# Tuning a minibinder against holo-[acyl-carrier-protein] synthase

The target is holo-[acyl-carrier-protein] synthase from *Erythrobacter litoralis*.

Target sequence: MIIGLGSDLCNIERIQNSLDRFGERFENRVFTEIERAKARRRPFTIAGTYAKRFAAKEAFSKAVGTGFRRGVFMKDIGVVNARSGAPTLALTGGAAIRLAELLPDGHEASIHLTLTDDHPWAQAFVIIEAHRI

Starting minibinder: MSIIDFLLATLKILARIFKENEKNISKESLKLFQEGLDILDKIFKEFFESKDDSKVDEFKRERRKLRRDLKKAA

All structures and binding effects described here are computed predictions rather than laboratory measurements.

## 1. I17L and F33Y

The starting binder is our first template, the best design so far on which changes are made. Its I17, on helix 1, touches target I2 and E129, while F33, on helix 2, also meets target I2.

The design is predicted to bind more tightly and becomes the template. Both new residues keep target I2, and L17 trades target E129 for H112. A histidine ring may suit a hydrocarbon side chain better than a carboxylate does, though either change could account for the gain.

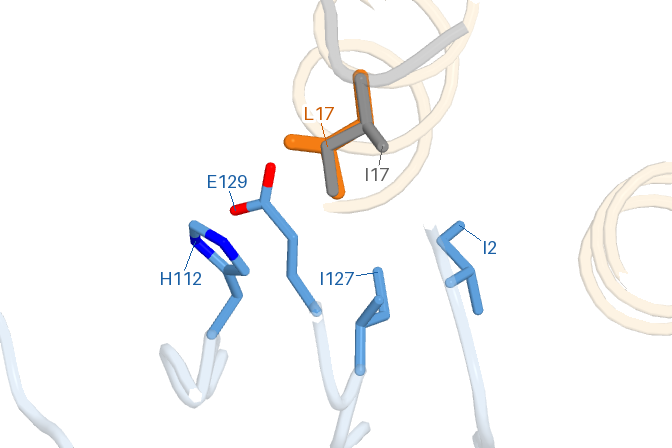
I17L, with the old side chain in gray, the new one in orange, and target I2, H112, I127 and E129 in blue. Only one of the repeated predictions is pictured each time, with dashes for its possible hydrogen bonds; the text goes by what most predictions agree on, which may be fewer bonds.

## 2. S29A and F47I

On helix 2, binder S29 hydrogen-bonds to the backbone of target I2, and binder F47 rests against target W121.

This pair ranks lower, so the template stays. A29 touches target M1 but has no hydroxyl for the hydrogen bond, and I47 makes no lasting contact. Losing the bond, the aromatic pairing or both probably explains the drop.

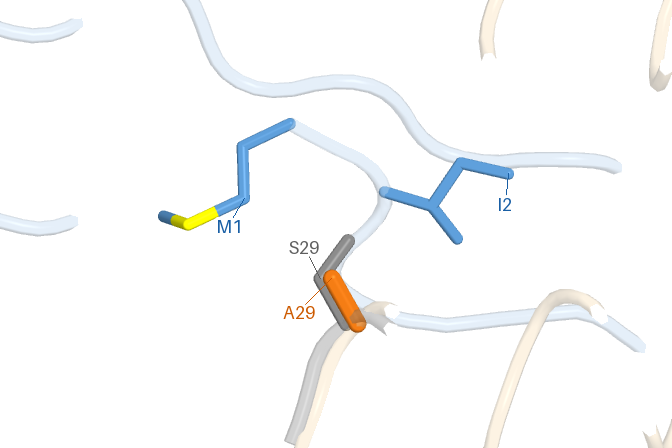
S29A beside target M1 and I2.

## 3. G36W and E46Y

Binder G36, midway along helix 2, just grazes target L5 and F125. Binder E46 has no regular partner on the target.

The design ranks far lower and is dropped. It cannot be placed reliably on the target, so its contacts are unknown. Glycine may let the helix lie close against the target's strands, leaving no room for tryptophan.

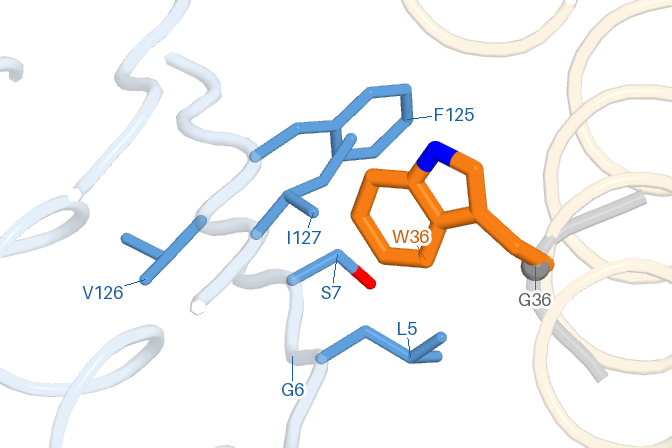
G36W among target residues including L5, S7 and F125.

## 4. A9K and Y33F

Binder A9, on helix 1, brushes target T114. Binder Y33, which touches target I2, returns to phenylalanine.

Predicted affinity is about the same, and the template is kept. K9 leans on target T114 and F33 still meets target I2, while binder M1 stops packing against target T116. Unless the effects cancel, the tyrosine hydroxyl seems to matter little.

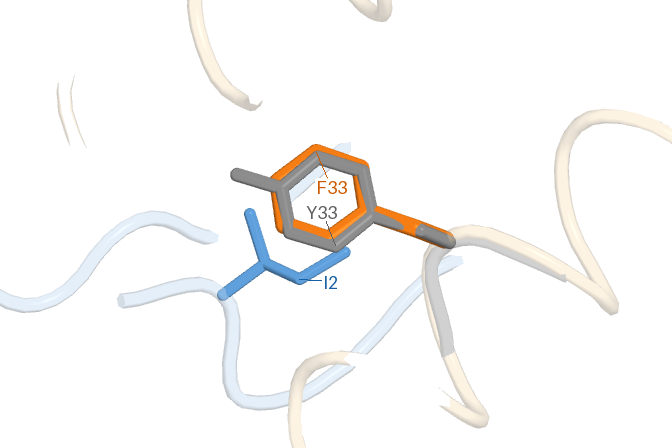
Y33F next to target I2.

## 5. E20A and L32I

Binder E20, on helix 1, sits near another negative charge, target E129. Binder L32, on helix 2, lies along the target strand from I2 to L5.

These changes are expected to hurt badly, and neither is kept. No trustworthy bound structure emerges. Removing a repulsion should be benign, so suspicion falls on isoleucine, whose branch near the backbone may fit the strand poorly. Neither change is tested alone, however.

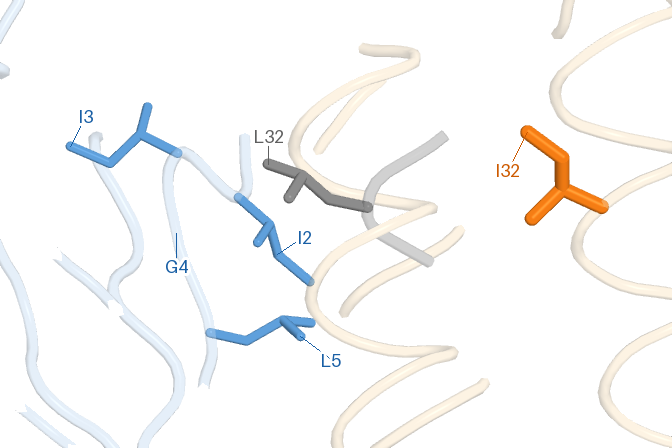
L32I laid onto the earlier design's pose, with target I2, I3, G4 and L5.

## 6. F6Y and E20D

Binder F6, on helix 1, covers target T114 to T116 and Q123 to F125. Binder E20, near target E129, is shortened by a carbon.

The design ranks level with the template, which stays. Y6 covers the same patch and hydrogen-bonds to the backbone of target A124, while D20 withdraws from the target. Both look helpful, but a new hydrogen bond may only repay the cost of taking its partners out of water.

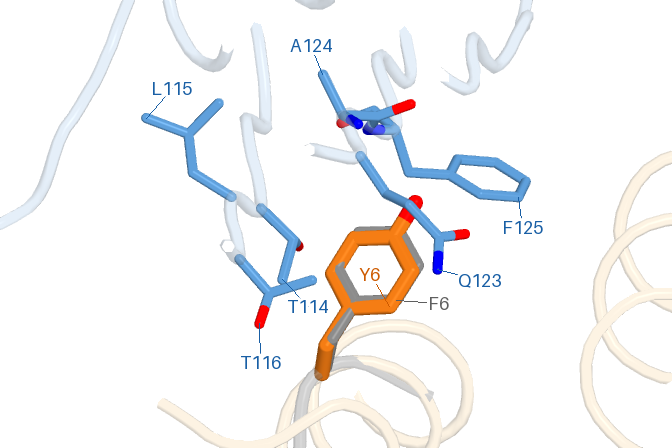
F6Y over target T114 to T116 and Q123 to F125.

## 7. M1F and F6T

Binder M1, in the opening loop, touches target T116 and hydrogen-bonds to it through its own backbone. Binder F6 spans the strands around target T114 and F125.

Little change in affinity is predicted, and the template holds. F1 keeps the backbone bond, while T6 reaches only target T114. Binder L7 and I43 now meet target F125, so neighbors may be compensating for the missing ring.

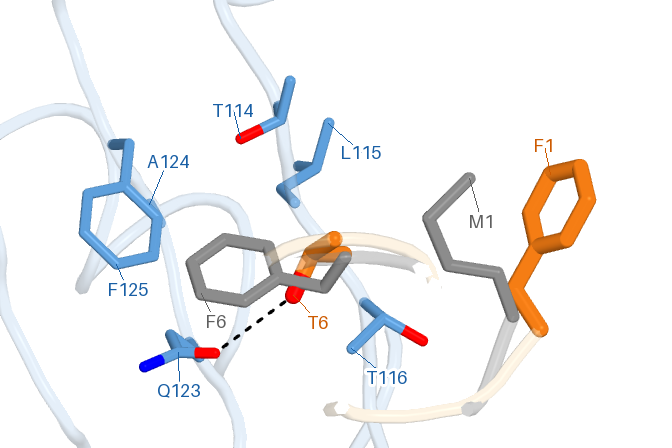
F6T and M1F with target T114 to T116 and Q123 to F125.

## 8. F6Q and E35D

Here an amide replaces the binder ring lying over target T114 and F125. Binder E35, on helix 2, has only a glancing contact with target L5.

This is expected to be a weaker binder and is set aside. Q6 hydrogen-bonds to the target T114 side chain and the backbones of T114 and Q123, but loses A124 and F125. Binder D35 has no stable contact. The polar bonds may not make up for lost hydrophobic cover, and unlike in design 7, no neighbor fills in.

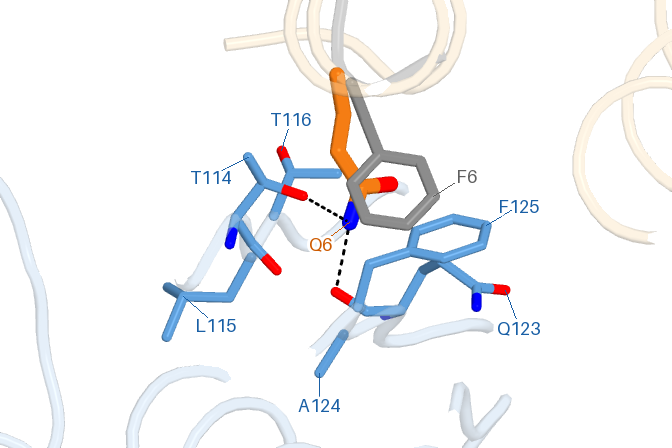
F6Q facing target T114 to T116 and Q123 to F125.

## 9. I3M and N21E

These positions lie at opposite ends of helix 1. Binder I3 touches target D118, and binder N21 hydrogen-bonds to the backbone of target M1.

Together they are expected to enhance affinity, giving a new template. M3 lies against target T116, D118 and Q123 and adds a backbone hydrogen bond to D118. E21 rests on target M1 and bonds to the backbone of target I2, while binder I43 gains target Q123. The helix may now be better anchored at both ends, though the credit cannot be divided.

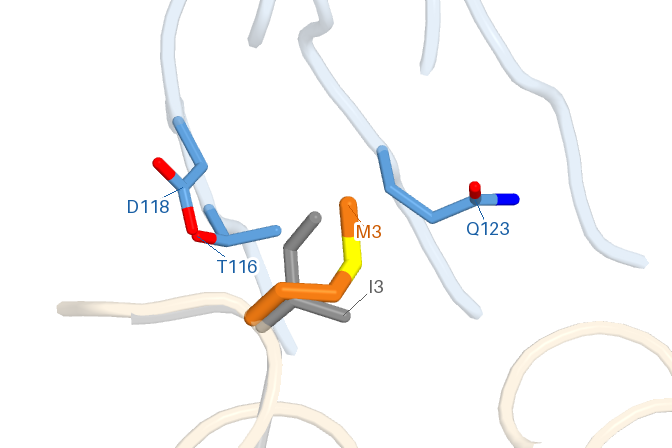
I3M with target T116, D118 and Q123.

## 10. F6Y and E21R

Tyrosine again replaces binder F6 over target T114 and F125. Binder E21, which holds target M1 and I2, has its charge reversed.

The ranking hardly moves, so the template is unchanged. Y6 again bonds to the backbone of target A124, R21 only skims target M1 and A130, and binder M3 loses target T116. Gains and losses may balance, and a negative charge at position 21 appears dispensable.

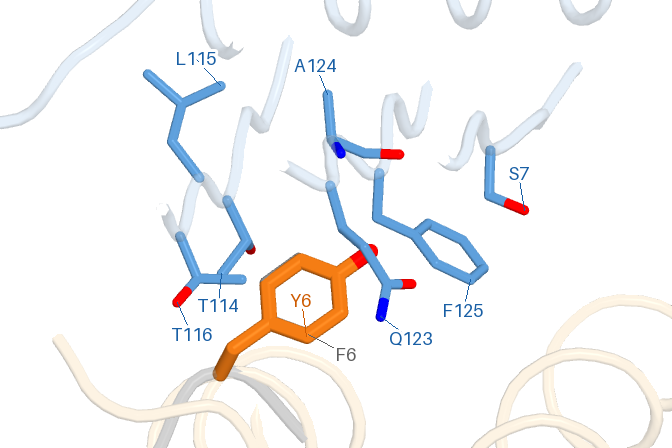
F6Y among target residues including S7, T114, A124 and F125.

## 11. E21F and S29W

Binder E21 touches target M1 and bonds to the backbone of target I2. In this template, binder S29 only brushes those residues.

Much weaker binding is predicted, and the pair is discarded. The binder finds no convincing position on the target. Two large rings may crowd the target's N-terminus, and phenylalanine cannot make glutamate's hydrogen bond.

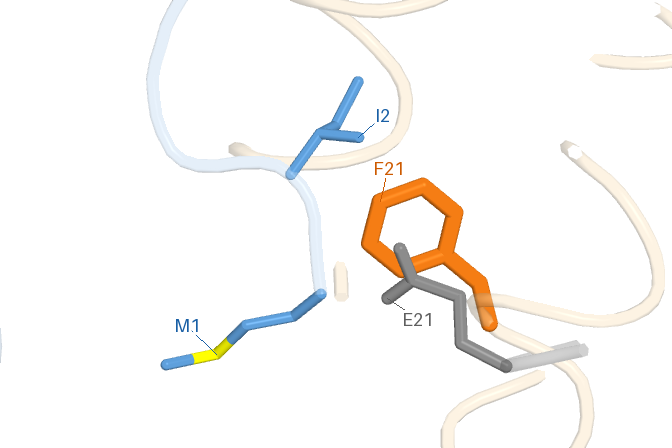
E21F laid onto the earlier design's pose, beside target M1 and I2.

## 12. L14M and E21I

Binder L14, on helix 1, sits against target I127, while binder E21 engages target M1 and I2.

The design ranks far below the template and is not kept. M14 scarcely reaches target I127, I21 has no steady partner, and binder M3 loses target Q123. The helix seems to loosen along its length. Since design 10 tolerates losing the hydrogen bond at position 21, that loss is unlikely to be the whole explanation.

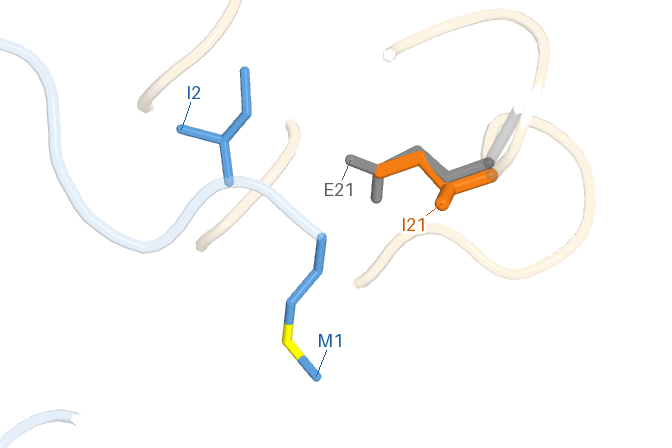
E21I near target M1 and I2.

## 13. T10K and L14Y

In the middle of helix 1, binder T10 hydrogen-bonds to target T114 and touches target F125. A turn along, binder L14 meets target I127.

The changes are expected to reduce affinity sharply, leaving the template in place. The bound arrangement is too uncertain to read. Both side chains grow in what is probably a snug region, and lysine may also bury an unpaired charge.

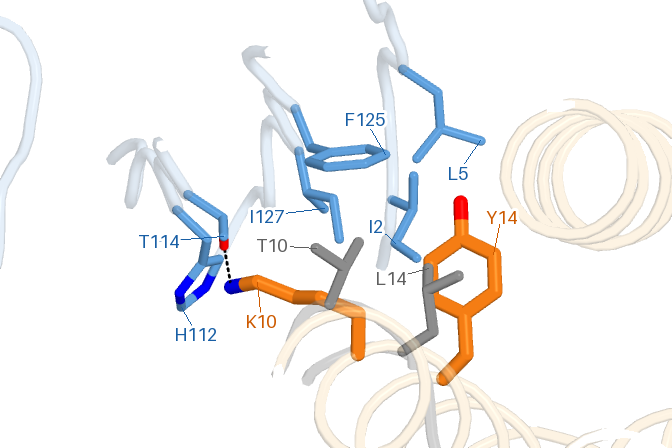
T10K and L14Y with target residues including T114, F125 and I127.

## 14. F6M and L17E

Binder F6 covers the patch around target T114 and F125, and binder L17 nestles against target I2 and H112.

The result is expected to be a far weaker binder and is dropped. M6 keeps target T114, T116 and Q123 but loses the rest of the patch. E17 still touches target I2 but brings its negative charge close to target E129. Binder M1 and M3 also lose some packing, and M3's backbone bond moves from target D118 to T116. As position 6 can accept even threonine, repulsion at 17 is the likelier cause.

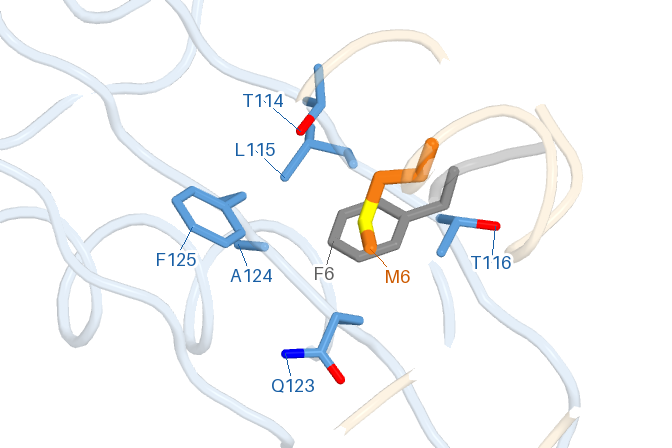
F6M against target T114 to T116 and Q123 to F125.

## 15. Y33K and G36R

Both changes add positive charge to helix 2, where binder Y33 contacts target I2 and binder G36 lightly touches target L5 and F125.

This design ranks much lower, and the template stands. There is no dependable model of the complex. Long, charged side chains probably suit this hydrophobic surface poorly, and, as in design 3, position 36 may lack the space.

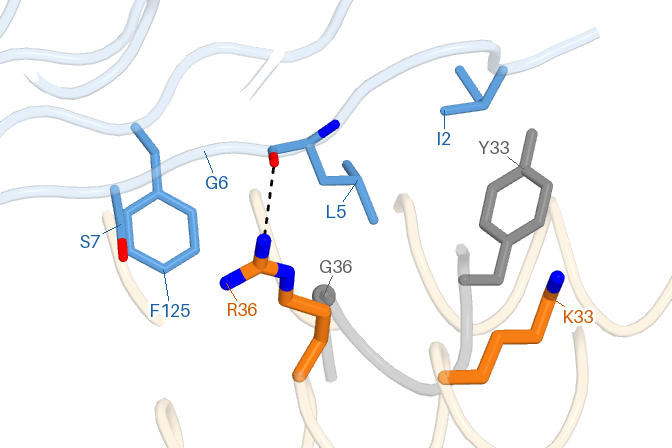
G36R and Y33K with target residues including I2, L5 and F125.

## 16. L32W and Y33M

Binder L32 runs along target I2 to L5, and its neighbor Y33 shares target I2.

The design is predicted to bind about as tightly as the template, which is retained. W32 keeps the strand contacts and hydrogen-bonds to the backbone of target I3, while M33 still meets target I2. Binder S29 gains target M1, but binder E21 loses its hydrogen bond. Set beside design 5, this suggests that shape matters more than size at position 32.

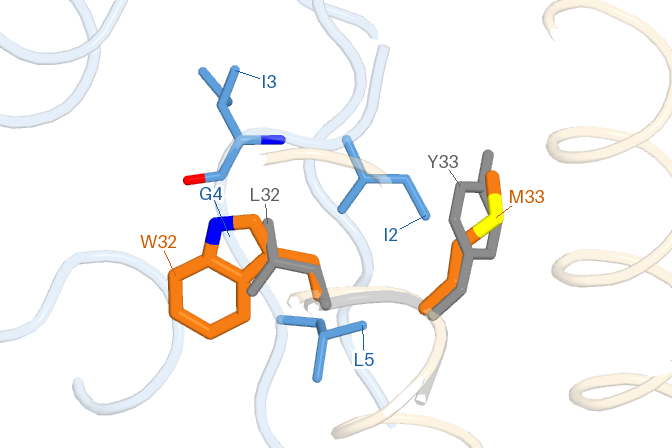
L32W and Y33M along target I2, I3, G4 and L5.

## 17. I39Q and L40Y

Binder I39 and L40, neighbors on helix 2, both press against target F125.

A large loss of affinity is predicted, so neither change is adopted. Y40 stays on target F125, but Q39 leaves it to hydrogen-bond with the side chain and backbone of target S7. Elsewhere, binder T10 trades its bond to target T114 for simple contact, binder L17 replaces L14 on target I127, and binder L32 loses target L5. The new bonds apparently cannot pay for the disturbed hydrophobic center.

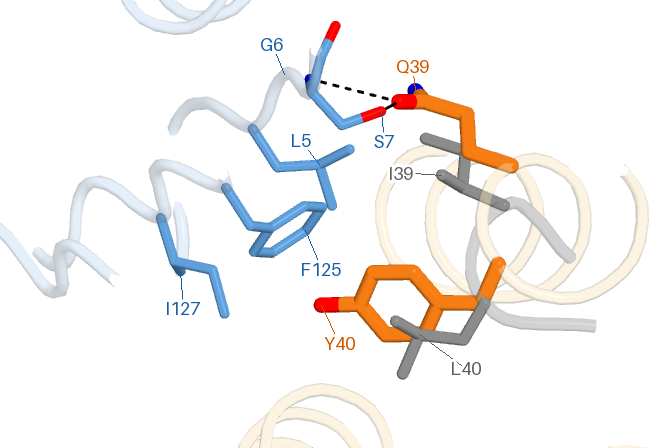
I39Q and L40Y with target residues including L5, S7 and F125.

## 18. F48E and K51A

Binder F48 lies late in helix 2 and K51 in the following loop. Neither has a lasting contact with the target.

The pair is expected to help, and the design becomes the template. E48 and A51 also stay clear of the target, so contacts do not explain the gain. An effect on the binder's own fold or overall charge is possible.

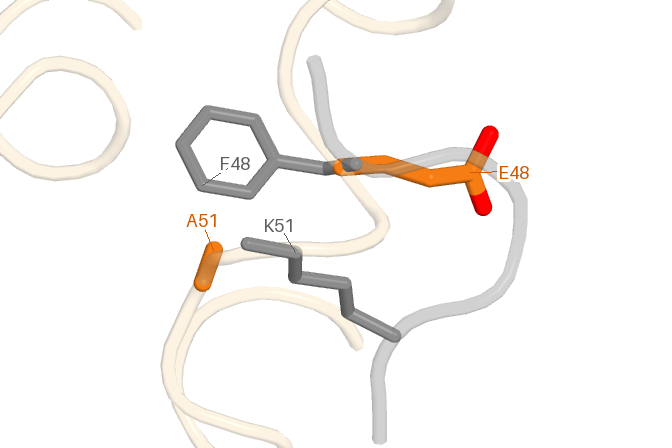
F48E and K51A, with no target residue close enough to be drawn.

## The final design

Design 18 is the best overall and ranks far higher than the start, with a confidently predicted interface. It carries I3M, I17L, N21E, F33Y, F48E and K51A.

Final sequence: MSMIDFLLATLKILARLFKEEEKNISKESLKLYQEGLDILDKIFKEFEESADDSKVDEFKRERRKLRRDLKKAA

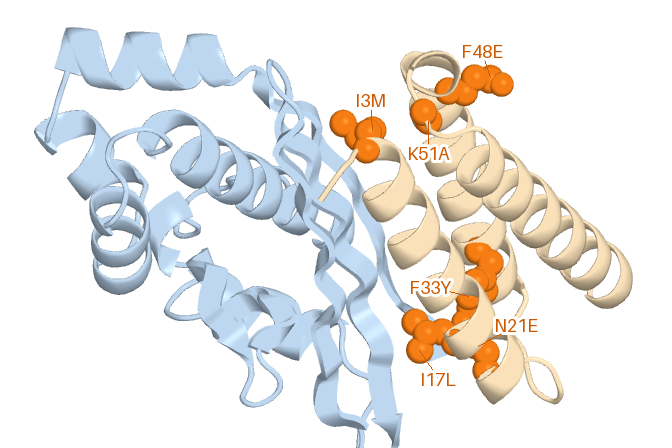
The final complex, with the target in pale blue, the binder in pale orange, and side chains that differ from the start as orange spheres.

## What this target wants

The predictions favor two helices laying a close-fitting, mostly hydrophobic face across the target's strands. Because changes come in pairs, preferences at single positions are inferences.

On helix 1, they favor M3 near target D118, a small polar T10 bonded to target T114, and aliphatic I13, L14 and L17 over target I2, H112 and I127. Binder position 6 covers the most surface as phenylalanine or tyrosine, though threonine is tolerated alongside M1F. Position 21, by the target's N-terminus, does best with a polar side chain such as glutamate.

On helix 2, they favor leucine or tryptophan at 32, an aromatic residue or methionine at 33, and glycine at 36. Aliphatic I39 and L40 cover target F125, binder I43 meets target Q123, and binder F47 pairs with target W121.

The predictions argue against bulk at binder positions 10, 29 and 36, isoleucine at 32, hydrophobic residues at 21, and charge at 10, 17 or 33. They also discourage giving up hydrophobic cover of target F125 in exchange for extra hydrogen bonds.